Designing a minibinder against a GrpB family protein

Target, a GrpB family protein: MKQVMIVPYDSIWQHLYIGEKKRVLQKLKNISGIHHIGSTAVPGMDARATIDIAVEVKRDIEALELAELGYYLICQEPRYKVYATKDHQFHLFVYNEADEELLKRIKLRDYFRTFSSERDRYSTFKWELARIYPFDFSSYKRARDIFLTVVEVKAMNWNELSEIQKLG

Starting binder: MKELAKHALRLLYGDYDESEEVFEKIINGEDEELSEILSKFISQIKKLEELIDKGKATAETLKEMFKAFDDLAEEFAKKVSEKQ

Structure prediction before any mutation:
Amino acid sequence: MKQVMIVPYDSIWQHLYIGEKKRVLQKLKNISGIHHIGSTAVPGMDARATIDIAVEVKRDIEALELAELGYYLICQEPRYKVYATKDHQFHLFVYNEADEELLKRIKLRDYFRTFSSERDRYSTFKWELARIYPFDFSSYKRARDIFLTVVEVKAMNWNELSEIQKLG
Amino acid sequence: MKELAKHALRLLYGDYDESEEVFEKIINGEDEELSEILSKFISQIKKLEELIDKGKATAETLKEMFKAFDDLAEEFAKKVSEKQ
Repeated sequence: MKQVMIVPYDSIWQHLYIGEKKRVLQKLKNISGIHHIGSTAVPGMDARATIDIAVEVKRDIEALELAELGYYLICQEPRYKVYATKDHQFHLFVYNEADEELLKRIKLRDYFRTFSSERDRYSTFKWELARIYPFDFSSYKRARDIFLTVVEVKAMNWNELSEIQKLG
Repeated sequence: MKELAKHALRLLYGDYDESEEVFEKIINGEDEELSEILSKFISQIKKLEELIDKGKATAETLKEMFKAFDDLAEEFAKKVSEKQ
């Protein structure tokens, strides 16, 4: 990895997600849920320009099917696997149905979609981290995850119905 | 609060997959050494939140803060390995 690069929000990100969602659902038949997650799923949030997609499956997806879509395994965690396209334009996170960590990521996305001041604080923080760790993604990610721990507590305590987010 | 403490422990353990039962023991103070590091780590998280809220989170102030986080994580990992 050459450089940690934060860019301003680009509305093309939503269109890239929609196109890739169609491609994934056309090829993979055991998906019971698919979600745009991560920073590119939040209008107005500055981010690295990788589109994060989460899928819910009843059983694991075979590596051959993913390779036919141009995805290769880059990370295996206890609760999910991460696949990426060669250019890292898309990351596909494979979870079991209704996984608790996925539900937290969706709630965090919805929180940032709802509270623009929180979104802007996170954008600013990411820009500062990219200045501190321009070529050290591991350190960038660790610092970002510490910040997100605080936000996750706020998001999980958020007791507002998210009816607008559900309709959008 | 228990949820913040659990998140902090996941950060401190990193890639090491530790059980919820061990997390509960540390949160409840049953491992004095690990519990103390956890308490310091949570204190650093709260300092970071305050820095951000005051608009003082610059590259310079953040570098110092993240060195402190790294030092605590290193101390934690060392103590965990000593108990293996």

All structures and binding effects here are computed estimates, and none has been tested by experiment.

1. The first mutant changes D to Y at position 17, in a loop, and I to L at position 45, in helix 3. D17 grazes target P78, and I45 barely reaches target I146 and V150. With these changes, the binder is predicted to track its parent, the starting design, closely. Y17 finds no steady partner, while L45 rests against V150, probably too similar to isoleucine to matter. Neither change is kept.

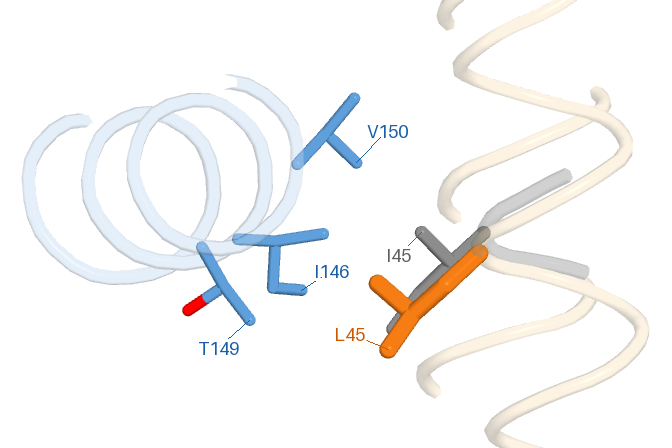
I to L at position 45 near target I146, T149 and V150, with the old side chain gray, the new one orange and target residues blue. Dashes in these pictures mark polar contacts in a single prediction; the text follows the consensus of the predictions, so the two can differ.

2. Next is F to S at position 66, in helix 4, where the ring packs against target F125, L129, A143 and I146. What this does, basically, is cut predicted binding sharply. The model can no longer place the binder with confidence. A small polar serine presumably leaves that hydrophobic patch unfilled, so F66 stays.

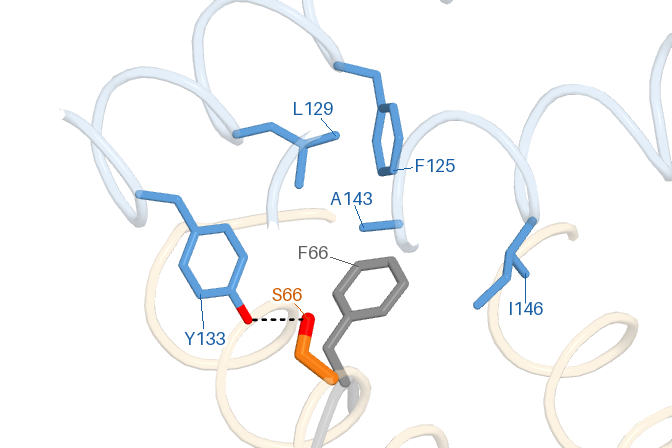
F to S at position 66, with target F125, L129, Y133, A143 and I146.

3. This mutant combines H to N at position 7, in helix 1, with A to F at position 59, in helix 4. H7 lies against target T149 and E152; A59 touches target R131 and I132 and hydrogen-bonds to E128 through its backbone. Carrying both, the binder forms a stronger predicted interaction than the parent. N7 keeps T149 and hydrogen-bonds to E152. F59 loses the backbone bond but plausibly covers more of R131 and I132, and binder D70 gains a hydrogen bond to target Y133. Either change could be responsible, and the pair becomes the new parent.

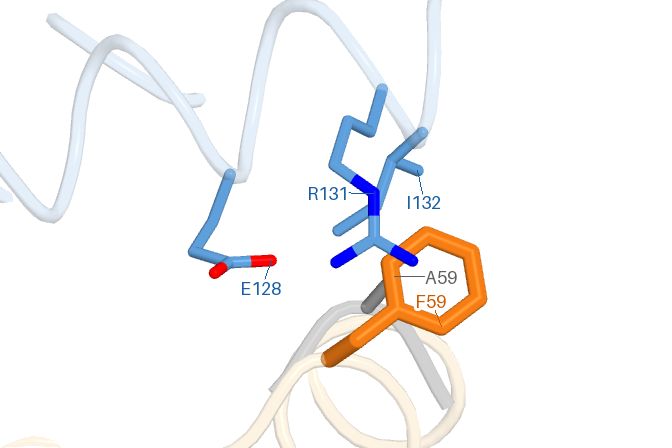
A to F at position 59, with target E128, R131 and I132.

4. Now D to Y at position 17 comes with F to W at position 66. In this parent D17 touches target P78, and F66 occupies its hydrophobic patch. Predicted affinity falls far below the parent's. Y17 again has no stable contact. W66 keeps target A143 and I146 but trades F125 and L129 for Y133, and binder D70 loses its bond to Y133. Since Y17 was tolerated in mutant 1, I suspect the larger ring fits poorly. Both are dropped.

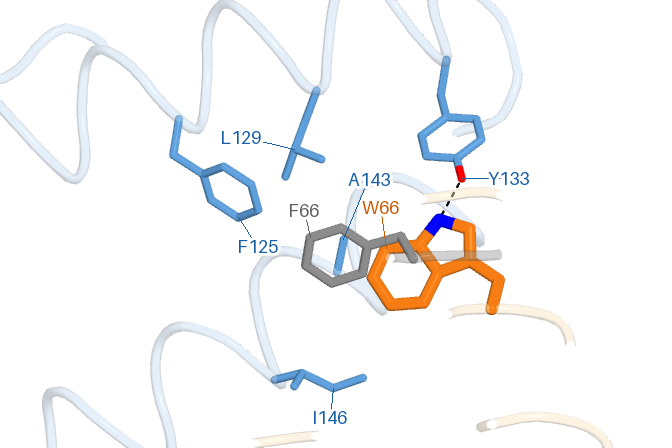
F to W at position 66, with target F125, L129, Y133, A143 and I146.

5. Here the only change is I to Y at position 45, which sits just within reach of target I146 and V150. It appears detrimental to predicted binding. Y45 packs against target I146, T149 and V150, so the added contact does not explain the result. Perhaps a bulky ring with a hydroxyl is awkward in this space. I45 stays.

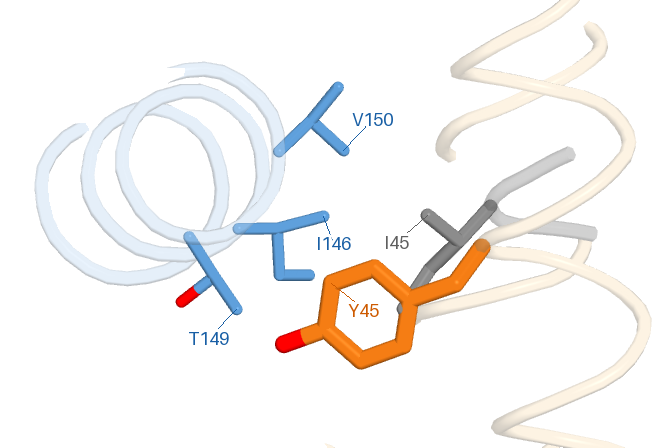
I to Y at position 45, with target I146, T149 and V150.

6. Take L to F at position 11, in helix 1, with I to V at position 45. L11 packs against target D145 and I146, while I45 skims I146 and V150. As long as both are included, the binder is expected to underperform the parent. F11 additionally reaches target R142, and V45 touches V150, but the salt bridge from binder E3 to target K104 and the bond from binder D70 to target Y133 disappear. The larger ring may shift the binder, though V45 could also be at fault. The parent stands.

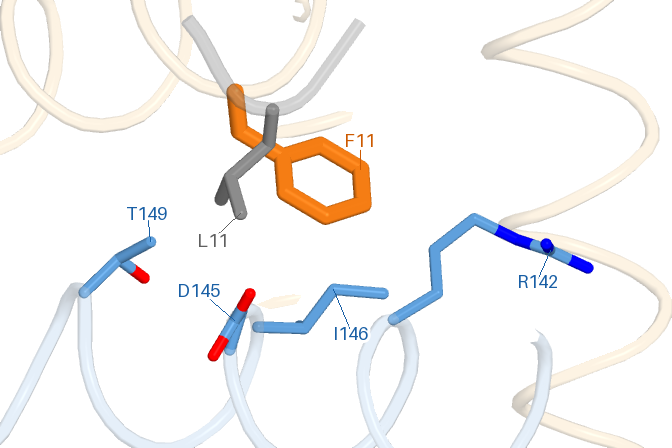
L to F at position 11, with target R142, D145, I146 and T149.

7. This one pairs D to L at position 17 with F to L at position 69, in helix 4. The old residues touch target P78 and I146, respectively. The net effect is to reduce predicted binding. L17 has no lasting contact, whereas L69 still meets I146, as binder I45 now does. Leucine may cover I146 less well than the ring, but the two changes cannot be separated here. Neither is kept.

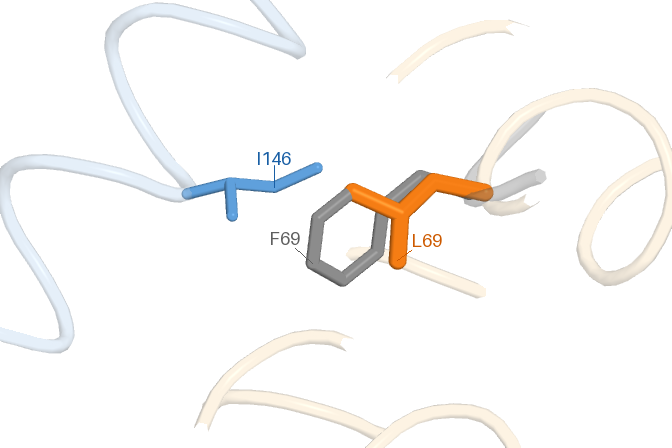
F to L at position 69, with target I146.

8. Two neighbors change together: F to D at position 69 and D to N at position 70. F69 lies on target I146; D70 forms a salt bridge with target R142 and a hydrogen bond with Y133. The mutant's modeled interaction is far weaker than the parent's. D69 still touches I146, putting a charge against a greasy side chain, which is likely costly. N70 retains only a hydrogen bond to R142. The pair is discarded.

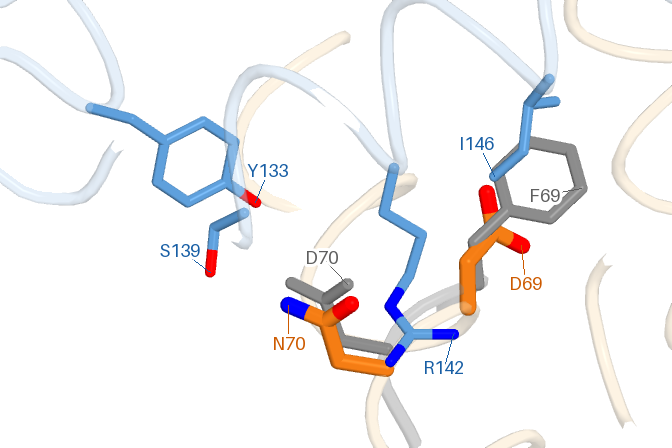
F to D at position 69 and D to N at position 70, with target Y133, S139, R142 and I146.

9. Next come E to M at position 3, in helix 1, and I to F at position 52, in helix 3. E3 makes a salt bridge with target K104, and I52 packs against target R121 and F147. Status of the pair: predicted affinity improved over the parent. M3 gives up the bridge to lie on target V153 and M156, while F52 adds F125 to its existing partners. Binder N7 also gains a hydrogen bond to the backbone of target T149. Both changes plausibly bury more nonpolar surface, though their shares are unknown. This is the new parent.

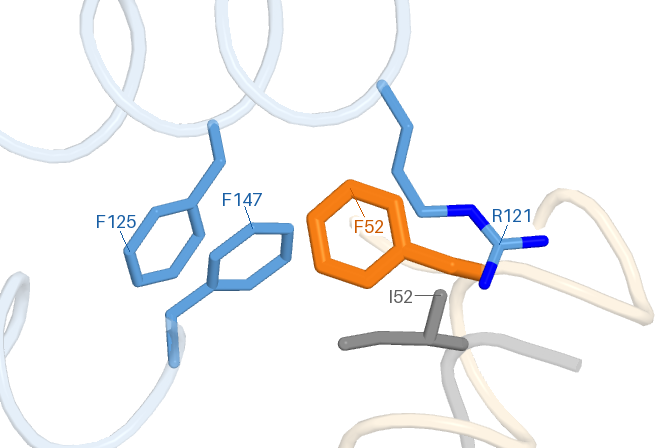
I to F at position 52, with target R121, F125 and F147.

10. Now try F to V at position 59, where the ring rests on target R131 and I132. The change appears harmful to predicted binding. V59 touches the same residues but presumably covers less of them. That supports a large side chain here, without proving that F59 drove the gain in mutant 3. F59 stays.

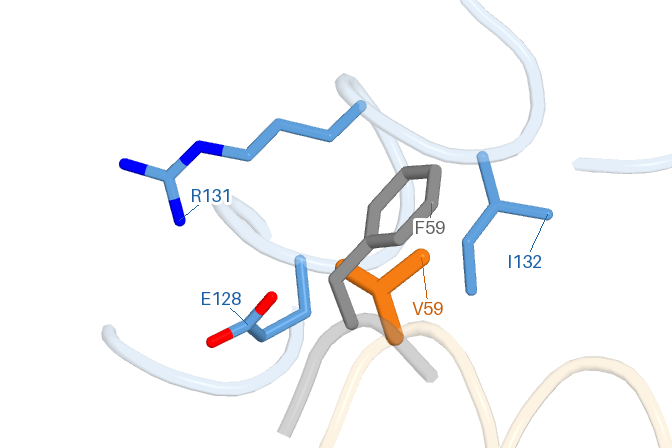
F to V at position 59, with target E128, R131 and I132.

11. F to L at position 69 is now made alone, replacing the ring that contacts target I146. With it included, the binder is predicted to fall far short of the parent. L69 still touches I146, and binder I45 gains contact there, but binder F41 loses it and binder N7 loses its bond to the target T149 backbone. The branched side chain may disturb the packing around I146, which would also fit mutant 7. F69 stays.

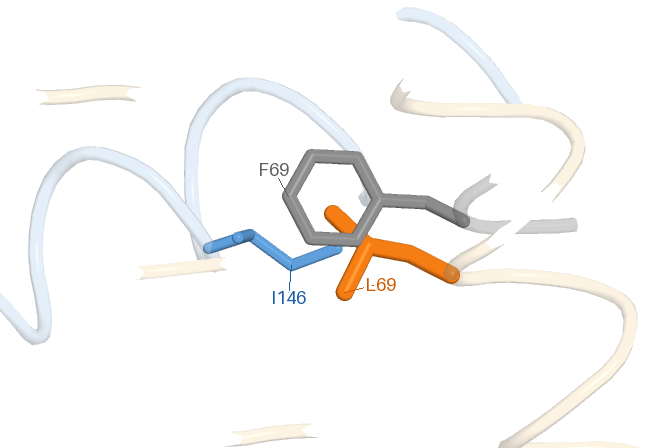
F to L at position 69, with target I146.

12. The next change is L to V at position 11, which in this parent touches target D145, I146 and T149. What it does is boost predicted binding. V11 keeps D145 and I146 and swaps T149 for R142. Binder E49 gains a salt bridge to target R121, binder D70 regains target Y133, and binder A73 meets target R142. A smaller side chain may let the helices settle better, consistent with the result for phenylalanine in mutant 6. This becomes the parent.

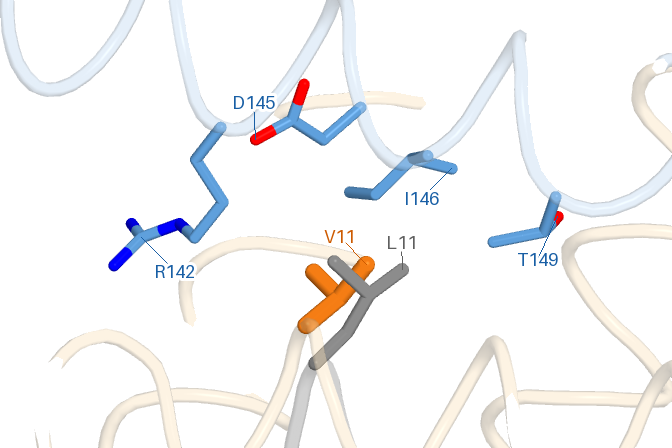
L to V at position 11, with target R142, D145, I146 and T149.

13. Within helix 4, L to I at position 62 accompanies F to M at position 69. L62 packs against target F125 and E128, and F69 against target I146. Carrying these, the binder makes a weaker predicted interaction than the parent. I62 keeps its partners and adds target I132, and M69 stays on I146, so the contacts offer no clear explanation. Isoleucine's branching near the backbone may suit this helix less well. Neither is kept.

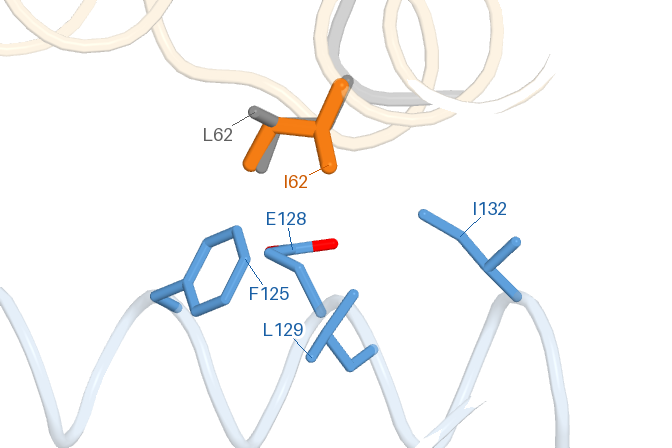
L to I at position 62, with target F125, E128, L129 and I132.

14. Farther along helix 4 is K to E at position 78, where the lysine has no steady contact with the target. Predicted affinity stays about level with the parent's. E78 makes no stable contact either, so the charge reversal is probably too remote to matter. The parent is unchanged.

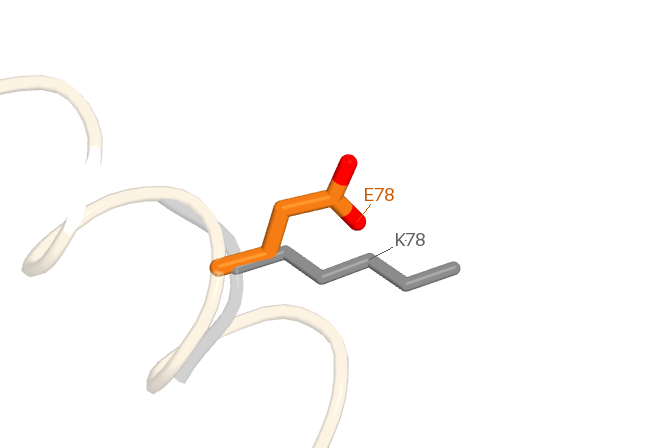
K to E at position 78, with no target residue close enough to draw.

15. This mutant has K to R at position 63 and D to N at position 70. K63 leans on target I132, while D70 bonds to target Y133 and R142. The pair appears inconsequential for predicted binding. R63 keeps I132; N70 loses Y133 and holds R142 by a hydrogen bond. The salt bridge thus seems dispensable, which points toward D69 as the main problem in mutant 8. The parent stays.

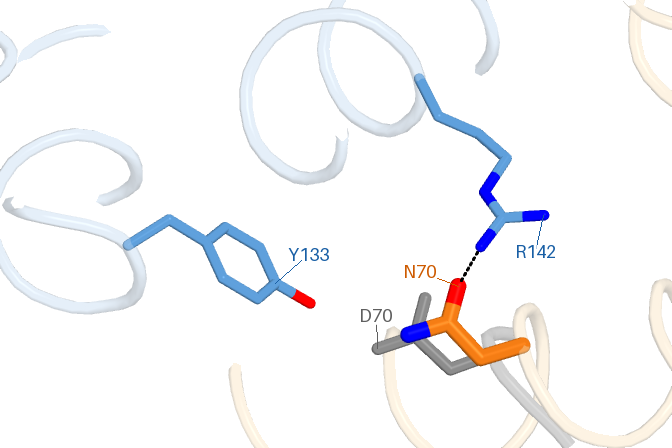
D to N at position 70, with target Y133 and R142.

16. In helix 1, L to N at position 4 comes with N to S at position 7. L4 packs against target T149 and V150, and N7 touches T149 and hydrogen-bonds to its backbone. With both present, the binder is expected to trail the parent. N4 contacts target V153 instead, and S7 still touches T149 but bonds to target E152. Binder E49 and D53 lose their salt bridges to target R121, and E49 also loses K154. Weaker anchoring of helix 1 may shift the whole binder. Both are dropped.

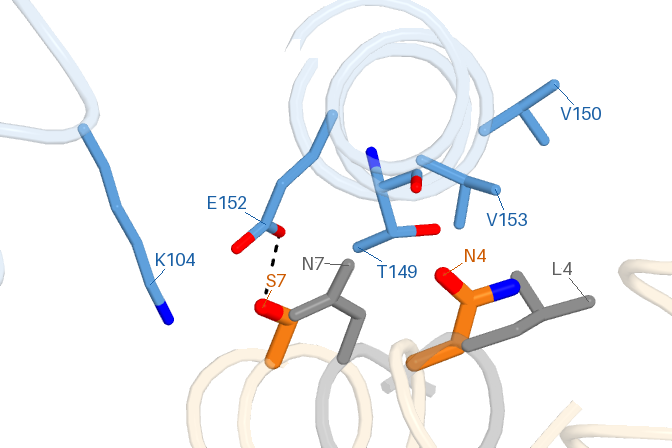
L to N at position 4 and N to S at position 7, with target K104, T149, V150, E152 and V153.

17. Here N to Q at position 7 joins L to R at position 62. N7 bonds to the backbone of target T149, and L62 lies against target F125 and E128. Together they reduce predicted binding drastically. No reliable bound arrangement emerges, so there are no new contacts to read. Glutamine may be too long for the backbone bond, or arginine may bury a charge beside F125. Neither is kept.

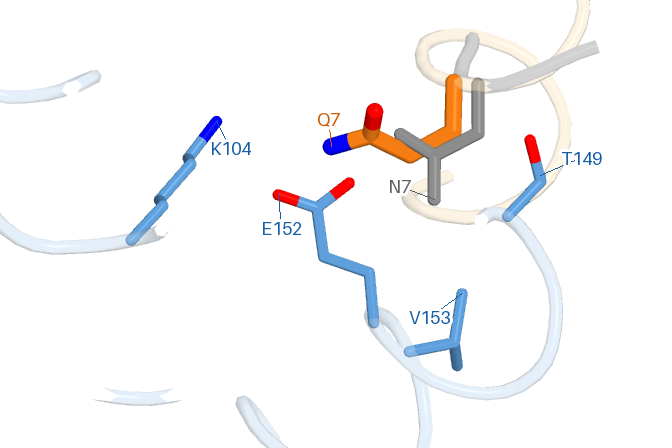
N to Q at position 7, with target K104, T149, E152 and V153.

18. This mutant combines F to M at position 69, on target I146, with D to N at position 70, bonded to target Y133 and R142. Its modeled interaction roughly matches the parent's. M69 stays on I146, and N70 hydrogen-bonds to both Y133 and R142. Flexible methionine may fill the ring's space better than leucine does, which hints that I62 was the liability in mutant 13. The parent is retained.

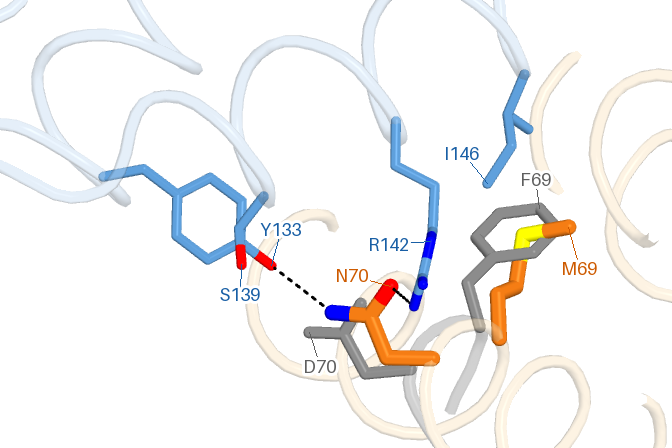
F to M at position 69 and D to N at position 70, with target Y133, S139, R142 and I146.

The best design overall is mutant 12, carrying M3, N7, V11, F52 and F59. Its interface is modeled confidently, and it is predicted to bind far better than the starting design.

Final binder: MKMLAKNALRVLYGDYDESEEVFEKIINGEDEELSEILSKFISQIKKLEELFDKGKATFETLKEMFKAFDDLAEEFAKKVSEKQ

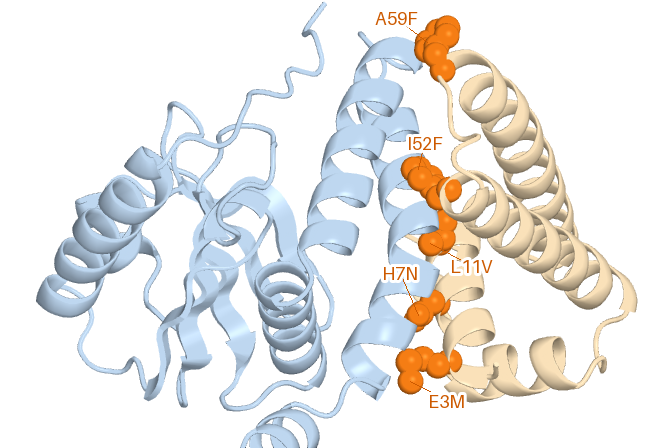
The final complex, with the target pale blue, the binder pale orange and side chains that differ from the start as orange spheres.

The predictions favor well-fitted hydrophobic coverage of the target's helical face, especially F125, I146 and F147. Binder position 66 wants phenylalanine, with serine and probably tryptophan faring badly. Position 69, on target I146, favors phenylalanine and can tolerate methionine; avoid leucine or aspartate. Bigger is not always better: valine is preferred at 11, and tyrosine is unwelcome at 45. Leucine remains the safest choice at 62.

Around that center, the models favor phenylalanine at binder position 59, over target R131 and I132. Phenylalanine at 52, methionine at 3, leucine at 4 and asparagine at 7 also belong to the best design, though each was varied only alongside another change. Binder E49 and D53 complement target R121, while position 70 accepts either aspartate or asparagine opposite target R142. Changes at binder positions 17, 63 and 78 show no predicted benefit.